Student: The target is the ribonuclease P protein component from Ignavibacteria, possibly just one domain of it.
Target sequence: MLLKTDNKHKRKLKSKKAIEEIFNSGKVVYSPDKKYRAHYLLHSNTDEFGVKFSVAVSKKAGNAVWRNRVKRLIRETNRLCNKELNDCCLQNKVELKIVFATNKINEKNSRKISLTDTQPPIEEILKRIKSGITSS
Starting minibinder: NIKIIIILFIIYYLEKIKETYEDLQNDIDGMDDFIDLIRDNNDDNNNRRERRRMERRLGRILRRKIRRFFRRVKSYLIIIIILLIILIKI

Co-folded model of the target and the binder:
Amino acid sequence: MLLKTDNKHKRKLKSKKAIEEIFNSGKVVYSPDKKYRAHYLLHSNTDEFGVKFSVAVSKKAGNAVWRNRVKRLIRETNRLCNKELNDCCLQNKVELKIVFATNKINEKNSRKISLTDTQPPIEEILKRIKSGITSS
Amino acid sequence: NIKIIIILFIIYYLEKIKETYEDLQNDIDGMDDFIDLIRDNNDDNNNRRERRRMERRLGRILRRKIRRFFRRVKSYLIIIIILLIILIKI
């Protein structure tokens, strides 16, 4: 109970300032298939270590049902695959802030999207971000 | 053959321009994504003044990225023009 509640609230990126800073100065990584991207920043001078994330899907990409499905799939993939990255951030005493976004997919070209379609590209994004932490 | 080498450099810089343009397109699309993210994260997102402030700040950031884009493309085009002049002379 406590771990699930804490993880959800602690892992969500909420600050407008942080979101603006990621857009301004963040690094961008694309999935190999170019369907997804992530904008991210690392901070080492902080009291909170670990990964915080949000998911953005533009209103242009599809209707609310489609957008919410994609957001849910990306969140689920992150939940399944994020532990190693979060542990890496804790070990290196850094805060990692990520905004996941769709890049070249929309309701018209990806109407029936599933976890099988979402998990591999998001895993590769997470792997590439992790590599940037450990190679500094 | 030196002509072939020059042509390969021209192609390289044309690809750089294409990559730079694609990055700008992604930044433009990203602005909409980030505005929508800010709205989703605020329970009191009915504030029109706050939304306008967000849009202005992100707009200033995007305009700076656009200016950087034009500077880079200008540099690549100058290089391509020089390579074309060399190619014509030989």
Structures and outcomes alike are computed from modelled interfaces; nothing here is measured by experiment.

Student: The first design combines D to N at position 33, L to F at position 37 and R to M at position 64. On the binder's first helix, D33 pairs with the target's R37 and L37 lies against I19, S54 and V99; on its second helix, R64 hydrogen-bonds to N24. Quick sanity check: predicted gain, loss or wash?

Tutor: A predicted loss, so the starting design remains the best design so far. The model finds no reliable placement for the new side chains. One possible reason is that F is too bulky where L37 sat, though the three substitutions can't be separated.

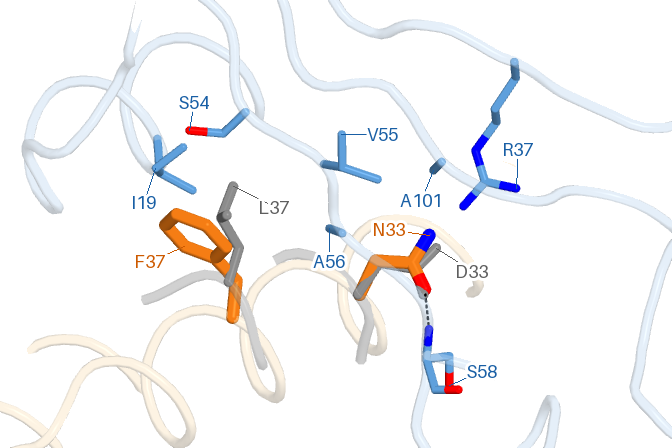
D to N at position 33 and L to F at position 37, old side chains gray and new ones orange, near the target's R37, I19 and S54 in blue. The close-ups each come from a single predicted structure, whose polar contacts are dashed; the text goes by what most predictions agree on, which may be fewer bonds.

Student: Next come N to D at position 26, F to H at position 34 and E to Q at position 50. N26 hydrogen-bonds to the target's Y30, F34 sits among I19, I22, F23, H39 and V99, and E50 lies against K16. Does this reduce how well the binder is predicted to hold the target?

Tutor: Yes, the predicted hold is greatly reduced, and none of the three is kept. The new contacts can't be read with confidence. Polar H probably suits that largely greasy pocket less well than F.

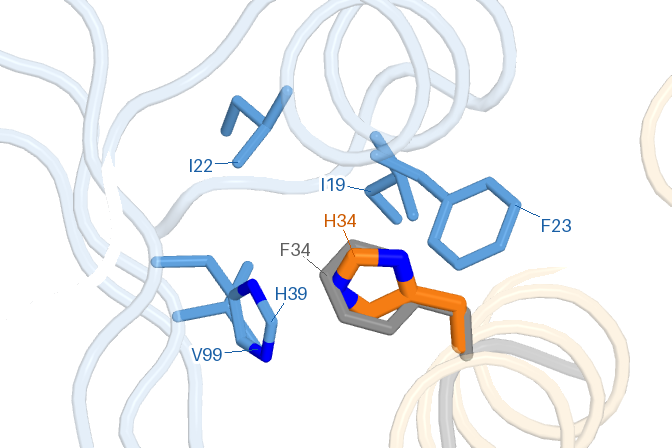
F to H at position 34, beside the target's I19, I22, F23, H39 and V99.

Student: Now D to W at position 32, N to W at position 42 and I to Q at position 61. D32 pairs with the target's K60, N42 only grazes K16, and I61 nestles against E20, F23 and N24. Is predicted binding enhanced?

Tutor: No, it is strongly diminished, and the best design so far stands. Its modelled pose is too uncertain to show what replaces those contacts. Q probably gives up greasy contact beside F23, but the two W substitutions may matter as much.

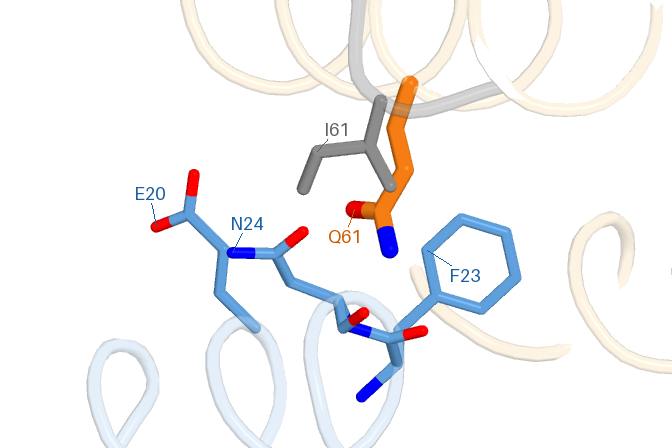
I to Q at position 61, laid onto the earlier design's pose, near the target's E20, F23 and N24.

Student: This design has D to G at position 33 and R to T at position 51. D33 pairs with the target's R37 and hydrogen-bonds to the backbone of S58; R51, on the second helix, has no steady contact. In which direction should affinity shift?

Tutor: Upward; affinity is predicted to rise, and both substitutions are carried forward. G33 lies lightly against A56, V57 and S58, and T51 just reaches K16. The binder's D29 now pairs with K60, yet several other polar links disappear, so the contacts don't fully explain the gain. Perhaps a small residue fits better at position 33.

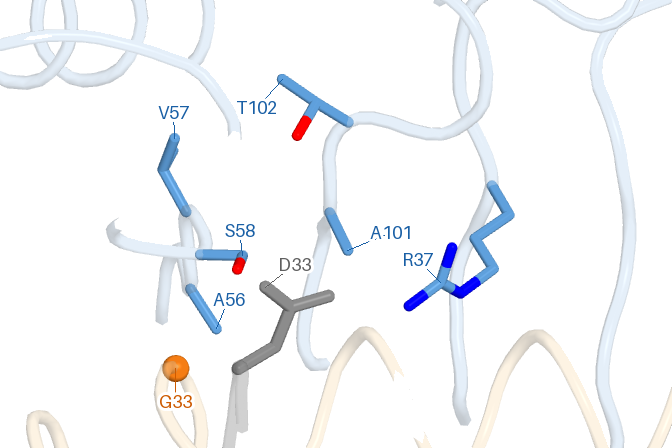
D to G at position 33, near the target's R37, A56, V57 and S58.

Student: From there, N to G at position 26, D to E at position 32 and N to G at position 42. N26 hydrogen-bonds to the target's Y30 and meets R37, D32 hydrogen-bonds to S58 and the backbone of K59, and N42 grazes K16. Is the interaction likely to be reinforced?

Tutor: No, it is likely undermined, so these are dropped. G26 keeps only slight contact with Y30 and R37, while E32 now pairs with K60. A likely cost is that G has no side chain to hydrogen-bond with Y30.

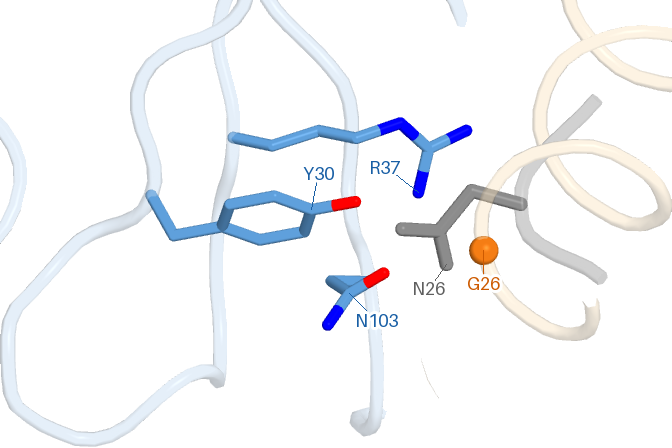
N to G at position 26, near the target's Y30, R37 and N103.

Student: What if N26 stays, leaving just D to E at position 32 and N to G at position 42? D32 touches the target's S58 and K59; N42 barely meets K16. What does this do to binding?

Tutor: It is predicted to impair binding severely, so the best design so far is unchanged. E32 keeps S58 and gains a salt bridge with K60, but the binder's D29 loses its own links to both. The longer E may be crowding D29 out, though G42 changes too.

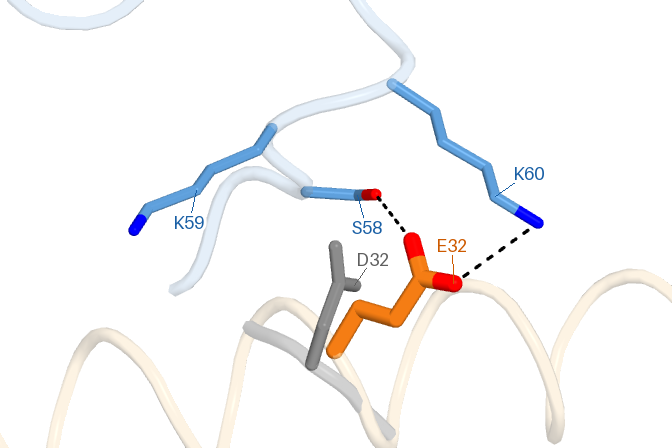
D to E at position 32, near the target's S58, K59 and K60.

Student: Four together: D to N at position 23, F to M at position 34, I to V at position 38 and N to D at position 47. D23 skims the target's Y30, F34 fills the pocket of I19, F23, H39 and V99, I38 touches K16 and I19, and N47 skims K16. Gain, loss or wash?

Tutor: A predicted gain, and all four are carried forward. M34 and V38 keep the same neighbors as before, and N23 and D47 still make light contact. Flexible, greasy M evidently can fill the pocket, but nothing shows which substitution helps.

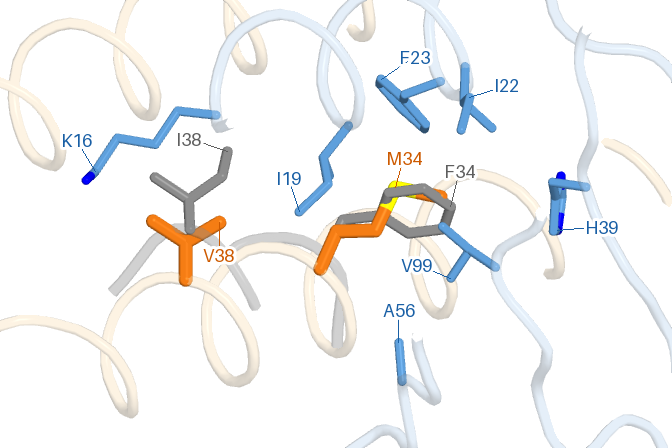
F to M at position 34 and I to V at position 38, near the target's K16, I19, F23 and V99.

Student: Next, D to Y at position 29, D to E at position 32 and E to R at position 50. D29 pairs with the target's K60, D32 hydrogen-bonds to S58 and the backbone of K59, and E50 rests on K16. Does the predicted hold weaken?

Tutor: Yes, by a wide margin, and the previous residues stay. The modelled placement is unreliable, so no new contacts can be named. R50 would put positive charge near positive K16, a plausible source of repulsion.

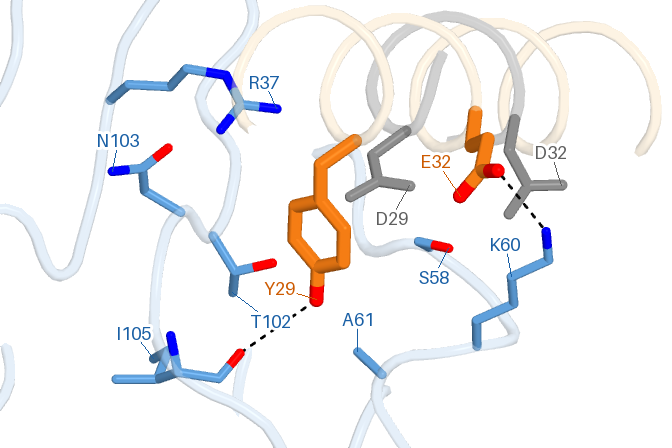
D to Y at position 29 and D to E at position 32, near the target's R37, S58 and K60.

Student: Two Y substitutions now: E to Y at position 50 and R to Y at position 64. E50 rests on the target's K16, and R64 hydrogen-bonds to N24. Is predicted binding enhanced?

Tutor: No, it is much diminished, and neither is kept. Again the new positions can't be trusted. Y lacks the negative charge that E offers K16, which may contribute.

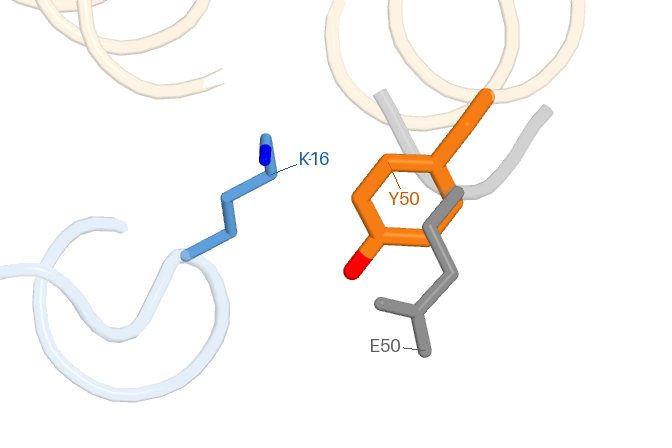
E to Y at position 50, near the target's K16.

Student: Now M to L at position 34 and D to V at position 47. M34 touches the target's I19, F23, H39 and V99, while D47 just reaches K16. Which way should affinity move?

Tutor: Sharply downward, by prediction, so M34 and D47 remain. L34 keeps I19, F23 and V99 but loses H39, and V47 has no steady contact. Those modest changes don't readily explain so large a drop.

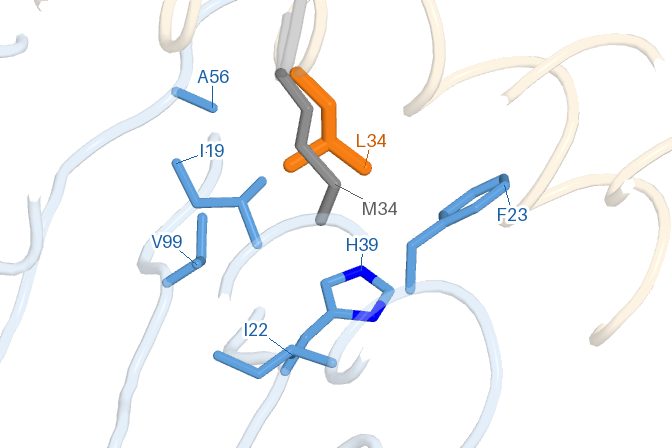
M to L at position 34, near the target's I19, F23, H39 and V99.

Student: Consider G to N at position 33 with N to Y at position 42. G33 lies lightly by the target's A56, V57 and S58, and N42 grazes K16. Is the interaction likely to be reinforced?

Tutor: No, it is likely badly undermined, and both are dropped. Yet N33 hydrogen-bonds to R37 and H39, and Y42 does so to K16. Meanwhile, the binder's D29 loses its salt bridge with K60. Added bulk at position 33 may disturb the fit, so more contacts needn't mean a better design.

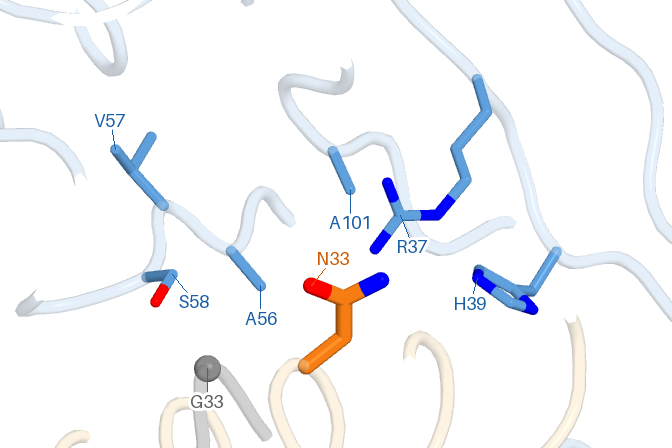
G to N at position 33, near the target's R37, H39, A56 and S58.

Student: Then N to D at position 26 and L to V at position 62. N26 hydrogen-bonds to the target's Y30 and touches R37; L62, on the second helix, lies against F23. What happens to binding?

Tutor: It is predicted to be severely impaired, so the best design so far stands. D26 gains a salt bridge with K104 but gives up Y30 and R37, and V62 loses steady contact with F23. V's smaller size probably explains that last loss.

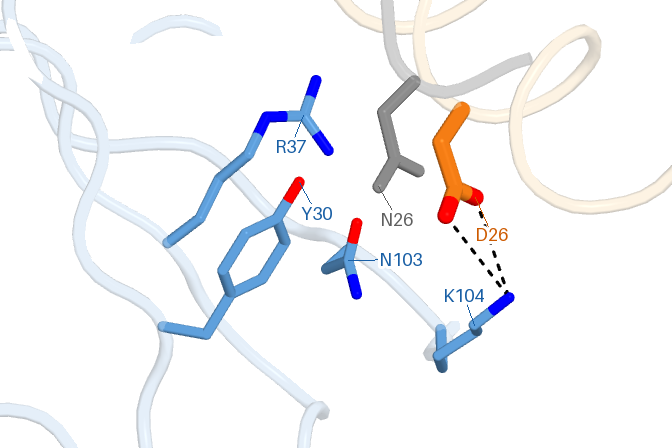
N to D at position 26, near the target's Y30, R37 and K104.

Student: Four more: V to A at position 38, M to S at position 54, I to V at position 61 and L to A at position 62. V38 touches the target's K16 and I19, M54 covers K16, I19 and E20, I61 meets F23 and N24, and L62 meets F23. Gain, loss or wash?

Tutor: A large predicted loss, with none carried forward. No dependable pose emerges. All four are smaller than what they replace, so lost greasy contact is a likely reason.

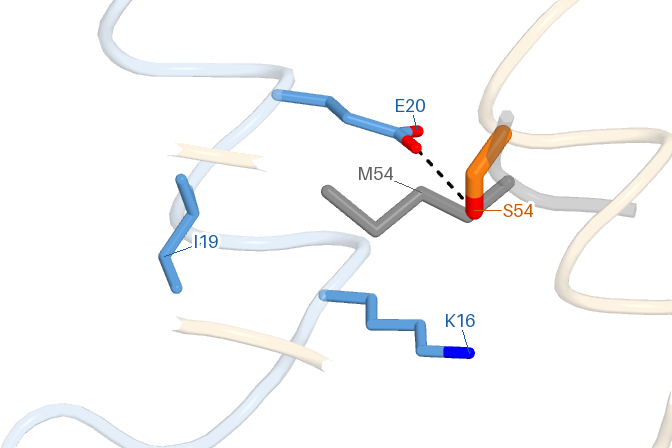
M to S at position 54, near the target's K16, I19 and E20.

Student: How about D to E at position 47, T to I at position 51 and I to Q at position 61? D47 and T51 each graze the target's K16, and I61 lies against F23 and N24. Does the predicted hold slip?

Tutor: Yes, considerably, and all three are discarded. The model can't place the new residues securely. Polar Q beside F23 is again a plausible culprit, but it is not tested alone.

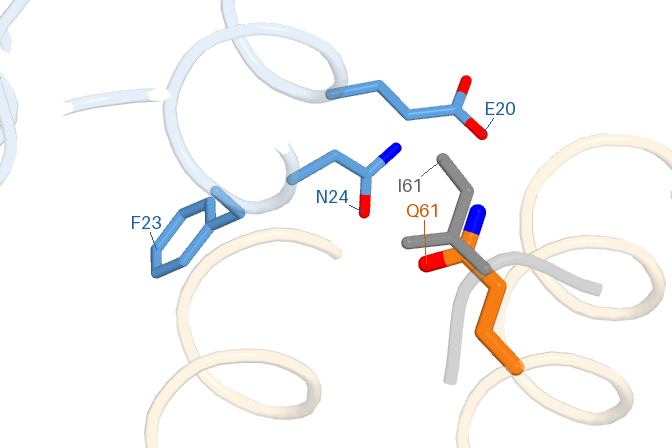
I to Q at position 61, near the target's E20, F23 and N24.

Student: Next, N to K at position 26, G to A at position 30, L to F at position 37 and L to I at position 58. N26 meets the target's Y30 and R37, G30 brushes R37, L37 touches I19 and S54, and L58 covers E20 and F23. Is predicted binding enhanced?

Tutor: No, it is far weaker, and the earlier residues stay. The new contacts remain unresolved. K26 would bring positive charge toward R37, which may hurt.

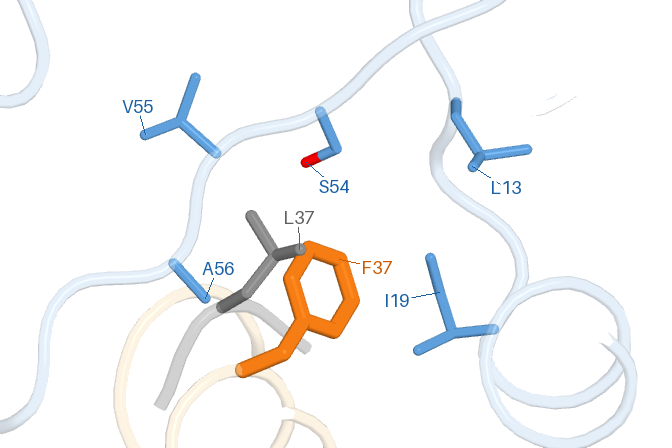
L to F at position 37, near the target's I19, S54 and V55.

Student: Now D to N at position 27, M to R at position 31 and L to E at position 37. D27 grazes the target's F23, M31 lies against F23, and L37 touches I19 and S54. Which direction for affinity?

Tutor: Upward, by prediction, and all three are carried forward. N27 now rests on F23, R31 stays against it, and E37 touches V55 while forming salt bridges with K71 and R75. Opposite charges there probably help, though the three substitutions share the credit.

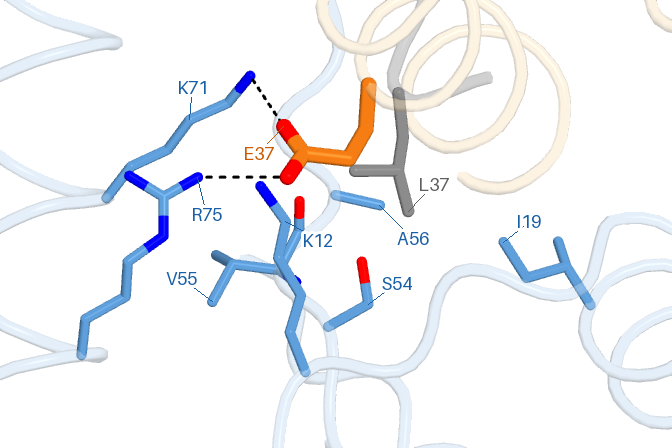
L to E at position 37, near the target's V55, K71 and R75.

Student: And E to D at positions 37 and 50, with R to M at position 57 and L to M at position 58? E37 pairs with the target's K71 and R75 and touches V55, E50 rests on K16, R57 pairs with E20, and L58 covers E20 and F23. Is the interaction likely reinforced?

Tutor: No, it is likely undermined, and heavily, so none is kept. D37 keeps both salt bridges but loses V55, D50 barely reaches K16, and M58 has no steady contact. M57 still touches E20, but without a charge it can't form the salt bridge, one likely cost.

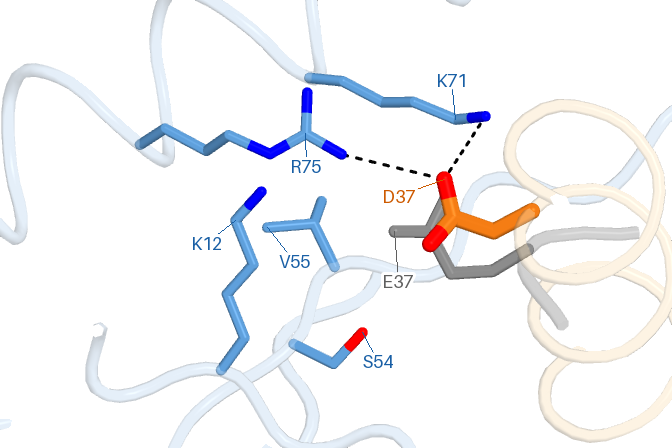
E to D at position 37, near the target's V55, K71 and R75.

Student: Which design finishes as the overall best?

Tutor: The one carrying N23, N27, R31, G33, M34, E37, V38, D47 and T51, predicted to bind far better than the start.
Final sequence: NIKIIIILFIIYYLEKIKETYENLQNNIDGRDGMIDEVRDNNDDNNDRRETRRMERRLGRILRRKIRRFFRRVKSYLIIIIILLIILIKI

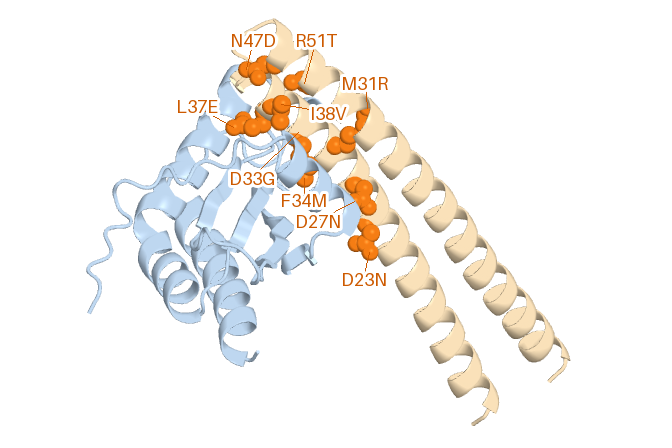
The whole final complex, with the target pale blue, the binder pale orange, and side chains that differ from the start as orange spheres.

Student: So what does this target want from a binder?

Tutor: The predictions favor two helices that match its greasy patch and its many positive charges. Around the target's I19, F23 and V99, they favor M at position 34, with L58, I61 and L62 kept on the second helix. Polar or smaller replacements there appear only in weaker designs, always alongside other changes.

Toward the target's lysines and arginines, they favor acids of the right length: D32 by S58 and K59, D36 and D40 by K71, E37 by K71 and R75, and E50 by K16. Every replacement tried at positions 32 and 50 comes in a weaker design. R57 suits the target's acidic E20, and N26 suits Y30 and R37; G, D and K at position 26 all accompany losses.

Position 33 seems to want small G, since N appears only in weaker designs, even when it adds hydrogen bonds. What to avoid, then, is bulky F at position 37, positive charge near K16 or R37, and trust in contact gains alone. Most substitutions are tested in groups, so these remain predicted preferences, not isolated effects.